Designing a minibinder for the ribonuclease P protein component

How does a small protein grip a surface crowded with positive charge? This site on the ribonuclease P protein component spans helices, strands and loops rich in arginine, and a binder has to make up for the water it displaces from them.

Target sequence: MLARPTRLTRGDDYRFVVRRGARCAGTHTVTHVVLTDEPRRARFGFIVSKRVGNAVTRNTVRRRLKAVCAEALPDVRTGADVVIRVLPSAATASFQELRAEVTRCLARRSSAASERSETERAVRTGQSE

Starting binder, 86 residues: NEERKELEKLVEALVDAFTKLDEEKFVKLFKKLRKRGVIIDVFFDGDEVLFLAFDSDGDPLGAFLIEDLSEEEIEKQKEMVKKAEQ

Modelled complex:
């Protein structure tokens, strides 16, 4: 579902995003986003609470959220690092509920469109010196 | 593929032993997985633990949050990790 270049691959990256990222909480998930200026597609990681259920249940929820993120990837700002924490209530959530809250959080924290005023300031139009 | 599924099962057992404070089983599994090239990162923060495992390519085998731990559980778990790393 998510290609290798779109997966977080280091423990320090997971920890950094959870600790320092902009936070958006839903009913079933908490989305953490760090924006970088690196010229690469956004990367995603998933942390599943042990309270969600057994391994089968956790894998099912993980797979559904990977699909949500793969669908959202084109609309997520390049260079974003995203970690999604999966809460126990996700075990009984519908796919549509998971999709709705994750896409809302990604739009709020990682969409290029949400940078409207900052882009107009044209921070990059002036070169230093 | 089938090797990856086996590693994922062993990681699940490792995290279970960690949570249950089963030091002997935890140390055995930790060393077995490390010999197989698995990278295990354990981050302690307050009453929570972020438990991460990656294969040798850096692909995640599991990422778990363990919540609502007492100070005593955390102290024992830190000791268990220290022993496993020796």
């Amino acid at each position: 579902m998510l290609a290798r270049p779109t997966r977080l691959t280091r423990g320090d990256d997971y920890r950094f995003v959870v600790r320092r990222g902009a936070r958006c909480a839903g009913t079933h998930t908490v989305t953490h986003v760090v924006l970088t200026d690196e010229p690469r597609r956004a990367r995603f990681g998933f942390i599943v609470s042990k309270r969600v259920g057994n391994a089968v249940t956790r894998n099912t929820v993980r797979r559904r959220l990977k699909a949500v993120c793969a669908e959202a990837l084109p609309d997520v700002r390049t260079g974003a690092d995203v970690v999604i924490r999966v809460l126990p209530s996700a075990a009984t959530a519908s796919f549509q509920e998971l999709r709705a809250e994750v896409t809302r959080c990604l739009a709020r924290r990682s969409s290029a469109a949400s940078e409207r005023s900052e882009t107009e300031r044209a921070v990059r139009t002036g070169q230093s010196e | 593929n089938e090797e990856r599924k086996e590693l994922e099962k062993l990681v699940e057992a490792l995290v279970d032993a960690f949570t249950k404070l089963d030091e002997e089983k935890f140390v055995k599994l930790f060393k077995k997985l490390r010999k197989r090239g698995v990278i295990i990162d354990v981050f302690f923060d307050g009453d929570e633990v972020l438990f991460l495992a990656f294969d040798s390519d850096g692909d995640p085998l599991g990422a778990f949050l363990i919540e609502d731990l007492s100070e005593e559980e955390i102290e024992k778990q830190k000791e268990m990790v220290k022993k496993a790393e020796q």

All structures and outcomes here come from a computational model, so they are plausible predictions that no experiment has checked. Each mutant is made from, and compared with, the best design so far, called the parent. Mutations are always in the binder.

1. Problem: What does V27I, in the second helix, do? Solution: Computed binding is essentially unchanged, and the parent stays. Neither valine nor isoleucine makes lasting contact with the target. Elsewhere, binder Asp59 loses its salt bridge to target Arg7, at no evident cost.

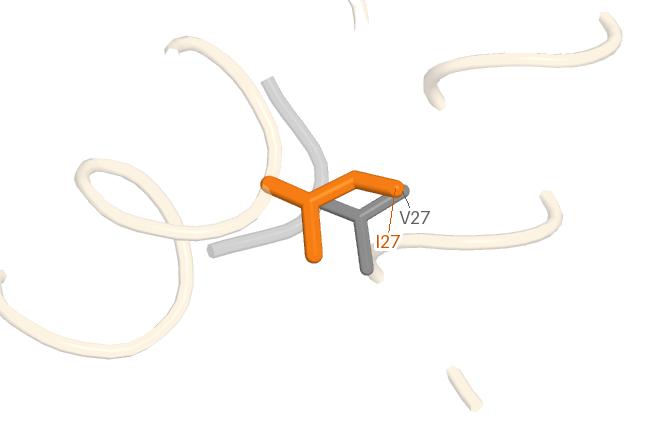
V27I, with the old side chain gray and the new one orange; target residues, blue in close-ups, are too distant to appear here. Each close-up shows one of several predicted models, with close polar atoms joined by dashes; the text follows the consensus of the predictions, so the two can differ.

2. Problem: How does V15A+D45E, in the first helix and first strand, fare? Solution: It comes out ahead in the prediction, and both mutations carry forward. Val15 rests against target Lys50, which Ala15 only grazes. Asp45 pairs with target Arg19, whereas the longer Glu45 reaches Arg15 as well. Binder Glu67 also settles against target Arg51. The acid's extra reach may explain the gain, but neither mutation is tested alone.

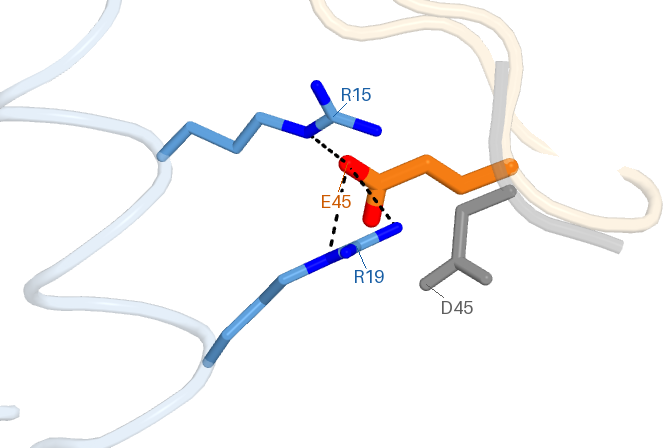
D45E with target Arg15 and Arg19.

3. Problem: What happens with A15W in the first helix? Solution: The mutant is predicted to bind far more weakly. Ala15 lies just within reach of target Lys50, and with tryptophan there the model cannot place the binder reliably. The large ring probably lacks room.

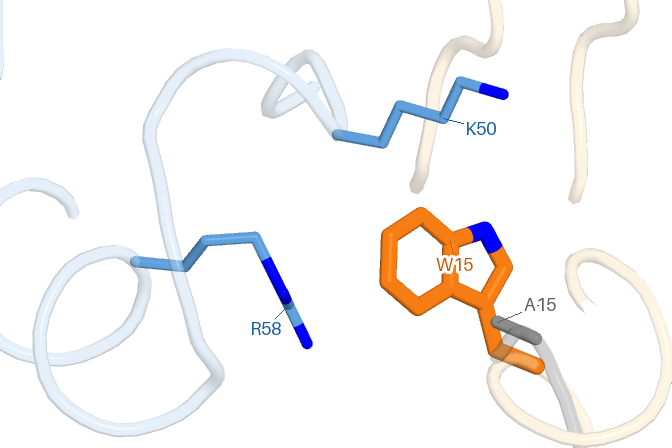
A15W with target Lys50 and Arg58.

4. Problem: Does F64W, in the third strand, help or hurt? Solution: Computed binding goes down. Phe64 lies against target Lys50 and Arg58, whose long side chains offer an aromatic ring some nonpolar surface. The mutant's position is uncertain, so a poor fit for the larger ring is only an inference.

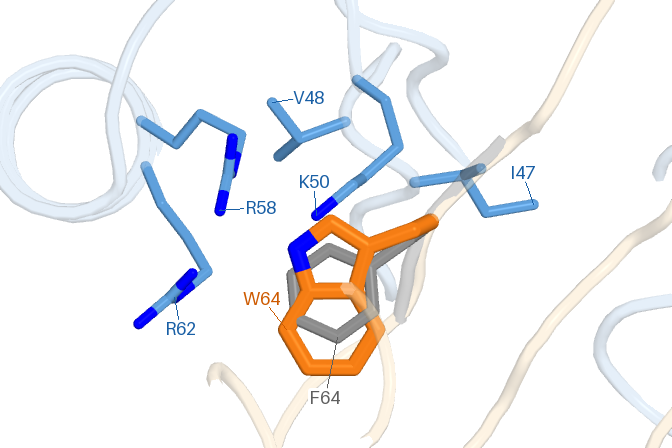
F64W with target Ile47, Val48, Lys50, Arg58 and Arg62.

5. Problem: What comes of R4Q+A63Y, in the first helix and third strand? Solution: The modelled interaction gets much weaker, with no dependable binding arrangement. Binder Arg4 has no regular partner on the target, but Ala63 touches target Ile47 and shares a backbone hydrogen bond with Val48. Tyrosine may crowd this strand pairing, although the two mutations' effects cannot be separated.

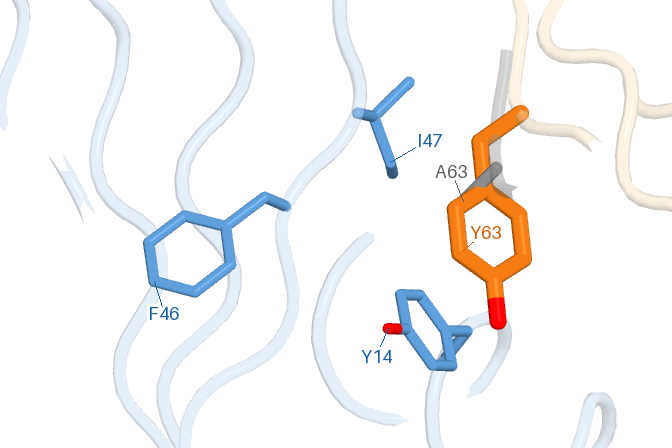
A63Y with target Tyr14, Phe46 and Ile47.

6. Problem: How does I66R+D68G, in the third strand and following loop, compare? Solution: It comes out far behind in the prediction, and its placement is unresolved. In the parent, Ile66 leans on target Lys50 and Asp68 forms a salt bridge with target Arg51. Adding a positive charge while removing a negative one plausibly suits this basic patch poorly.

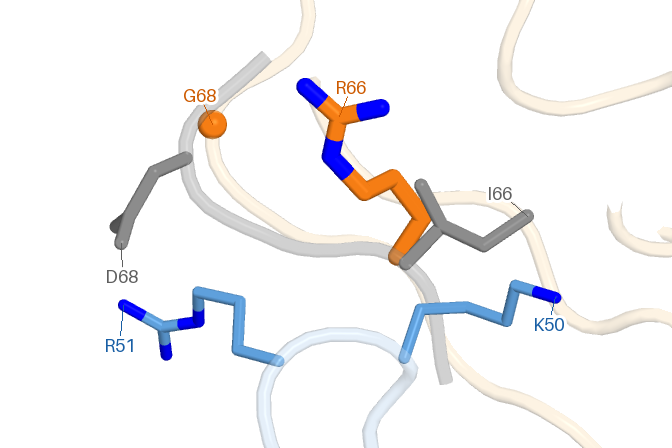
I66R+D68G with target Lys50 and Arg51.

7. Problem: What is the effect of P60Y+E67L, in a loop and the third strand? Solution: Computed binding drops sharply, and no trustworthy complex emerges. Pro60 only brushes target Leu8 and Tyr14, while Glu67 hydrogen-bonds to target Ser49 and lies against Arg51. A leucine side chain cannot make that bond, and tyrosine may disturb the loop. Either or both could be responsible.

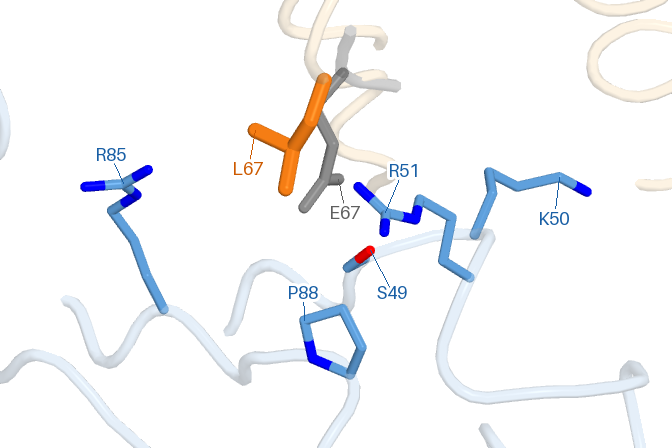
E67L with target Ser49, Lys50, Arg51, Arg85 and Pro88.

8. Problem: What does L65F, in the third strand, do? Solution: The mutant is predicted to bind far more tightly and becomes the parent. Leu65 engages target Val48 and Lys50 through backbone hydrogen bonds. Phe65 keeps these and nestles against target Ile47, Val48, Ser49, Arg85 and Val86. The broad ring appears to cover surface that leucine leaves unused, outweighing the loss of salt bridges from binder Glu45 to target Arg15 and from binder Asp59 to target Arg4.

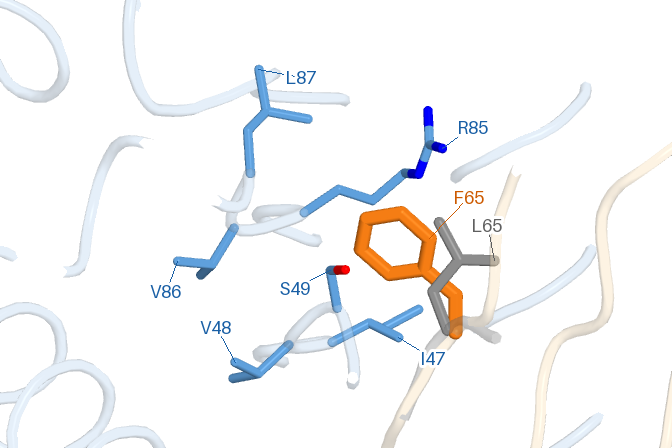
L65F with target Ile47, Val48, Ser49, Arg85, Val86 and Leu87.

9. Problem: How does F43S+D59W, in the first strand and a loop, fare? Solution: The modelled interaction gets weaker. Phe43 covers target Gly11 and Arg15, while Ser43 scarcely reaches Arg15. Trp59 meets target Arg4, Arg7 and Thr9, where this parent's Asp59 has no persistent contact. Binder Asp41 gains a salt bridge to target Arg15 but also nears the like-charged Asp12. The new contacts seemingly fail to repay the lost ring, though neither mutation is isolated.

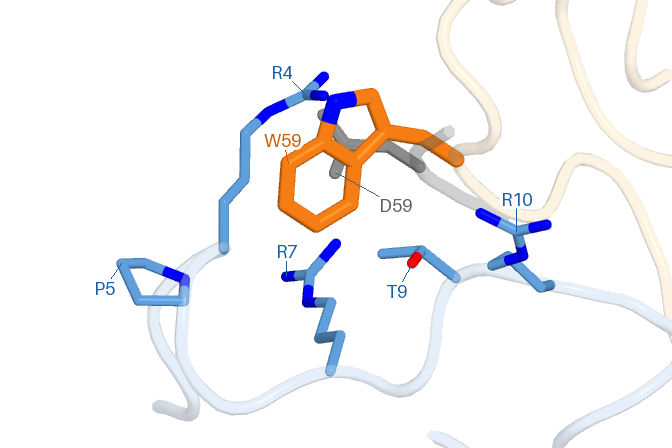
D59W with target Arg4, Pro5, Arg7, Thr9 and Arg10.

10. Problem: What follows from T19L+F54Y, in the first helix and second strand? Solution: The mutant ranks much lower. Position 19 skims target Lys50 with either side chain. Phe54 sits against target Arg10, Gly11 and Tyr14, but Tyr54 retains only Gly11. Binder Phe43 also loses Gly11 and Asp41 approaches target Asp12, although Pro60 and Phe65 gain contact with target Thr9 and Leu87, respectively. The added hydroxyl may shift the binder's sheet, but T19L could contribute too.

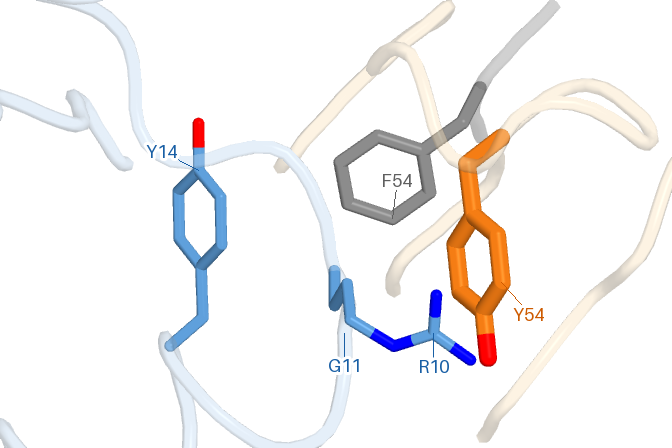
F54Y with target Arg10, Gly11 and Tyr14.

11. Problem: Does E67G, in the third strand, help or hurt? Solution: It comes out behind in the prediction. Glycine keeps the backbone hydrogen bond to target Arg51 but gives up glutamate's salt bridge and packing there, along with the hydrogen bond to target Ser49. Binder Glu45 and Asp59 regain their bridges to target Arg15 and Arg4, which apparently does not compensate.

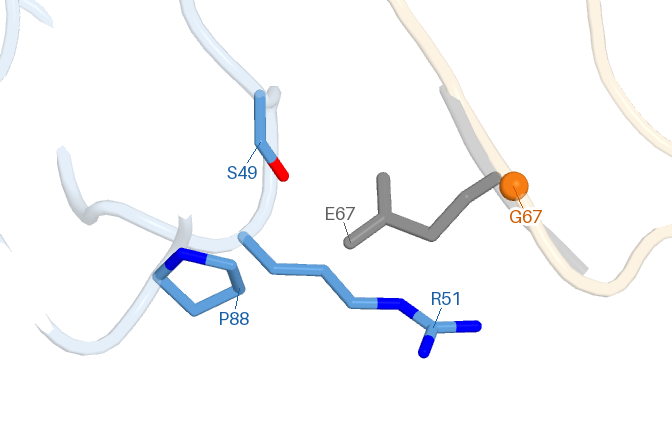
E67G with target Ser49, Arg51 and Pro88.

12. Problem: What happens with E48D in the second strand? Solution: Computed binding goes down steeply. Glu48 forms a salt bridge with target Arg85, which Asp48 hardly reaches. Binder Leu50 picks up contact with target Val18 without rescuing the mutant. Since the charge is unchanged, side-chain length is the likely issue.

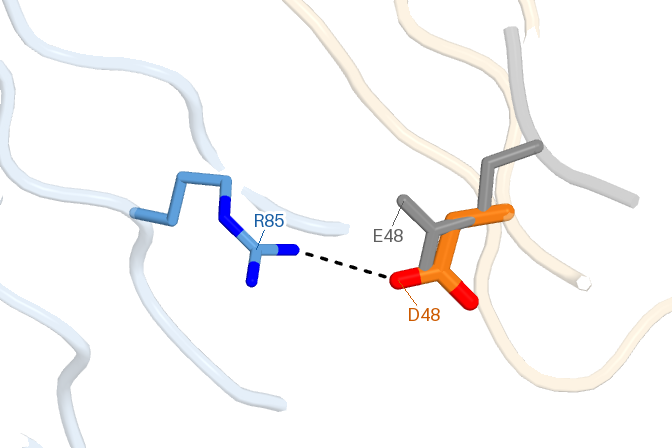
E48D with target Arg85.

13. Problem: How does F65R, in the third strand, compare? Solution: It is predicted to bind much more weakly, and the model finds no convincing fit. The mutation removes the ring that spans the target strands carrying Ile47 and Val86. It also brings a positive charge toward target Arg85, which probably repels it.

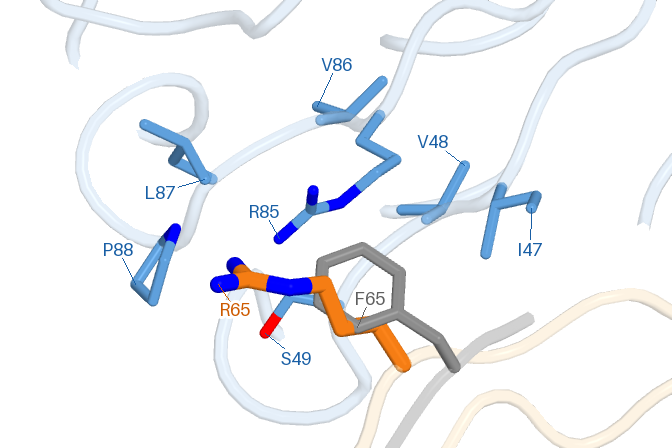
F65R with target residues including Ile47, Ser49, Arg85 and Val86.

14. Problem: What is the effect of A15D in the first helix? Solution: The mutant ranks lower. In this parent Ala15 rests on target Lys50, and Asp15 keeps that contact while adding a salt bridge. The contacts therefore do not explain the result, though stripping water from the acid might cost more than the bridge returns.

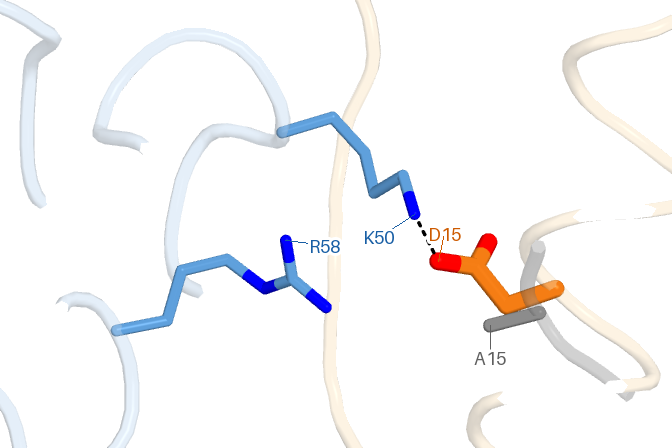
A15D with target Lys50 and Arg58.

15. Problem: What comes of F54Q+F65L, in the second and third strands? Solution: The modelled interaction gets far weaker, and the binder's position becomes uncertain. Gone are the Phe54 ring against target Arg10, Gly11 and Tyr14 and the Phe65 ring against the target's strands. Mutant 2 differs from this one only in having Phe54 and does form a defined complex, which suggests that F54Q does harm of its own.

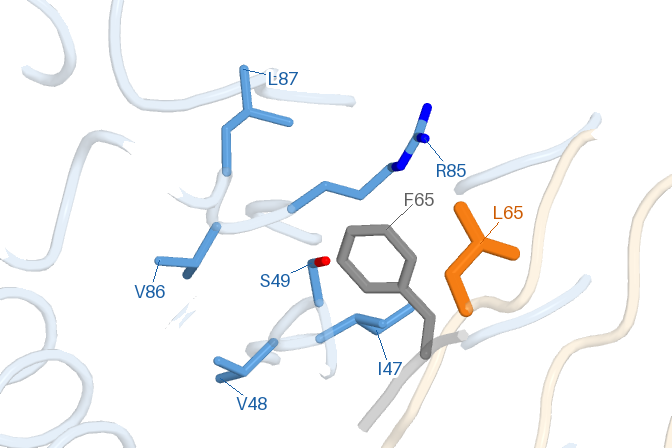
F65L with target Ile47, Val48, Ser49, Arg85, Val86 and Leu87.

16. Problem: What does P60V, in the loop before the third strand, do? Solution: Computed binding goes up, and the mutation is kept. Pro60 lightly touches target Tyr14, while Val60 brushes both Tyr14 and Leu8. The neighbouring binder residue, Asp59, recovers its salt bridge to target Arg4. Valine's direct contacts are faint, so the benefit may come from letting the loop adjust.

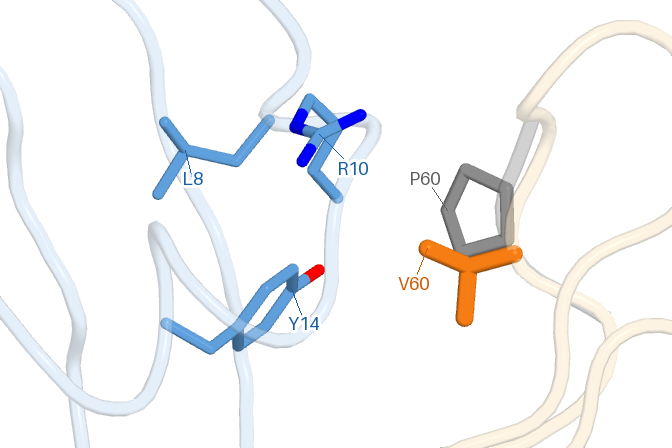
P60V with target Leu8, Arg10 and Tyr14.

The best design overall carries V15A+D45E+P60V+L65F. It is predicted to bind far more tightly than the starting binder, and its interface is modelled with confidence.

Final sequence: NEERKELEKLVEALADAFTKLDEEKFVKLFKKLRKRGVIIDVFFEGDEVLFLAFDSDGDVLGAFFIEDLSEEEIEKQKEMVKKAEQ

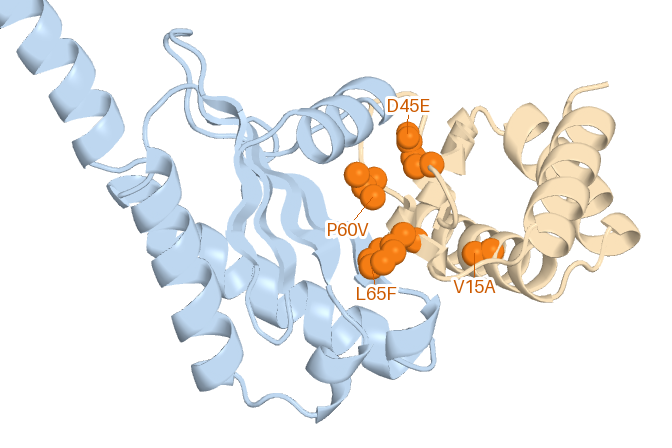
The final complex, with the target pale blue, the binder pale orange and the side chains that differ from the start as orange spheres.

What does this target want? The predictions favor a binder strand that pairs with the backbone of target Val48 and Lys50, with a small residue at binder position 63 and phenylalanine at 64 and 65. At 65, phenylalanine far outranks both leucine and arginine. Binder Phe43, Leu52 and Phe54 form a second nonpolar patch around target Gly11, and valine is preferred to proline at binder position 60.

Around this core, the predictions favor acids that reach the target's basic residues: binder Glu48 for Arg85, Glu45 for Arg15 and Arg19, and Glu67 and Asp68 for Arg51, with Glu67 also bonding to Ser49. Binder Glu12 and Asp16 pair with target Arg58 and Lys50, though neither is varied. The predictions argue against shortening Glu48, removing the Glu67 side chain, placing tryptophan at 15 or 64, or adding positive charge to the pairing strand. Mutants that replace Phe43 or Phe54 also fall behind, always alongside another mutation. An extra acid is not automatically favored, since alanine at 15 outranks aspartate despite the latter's salt bridge.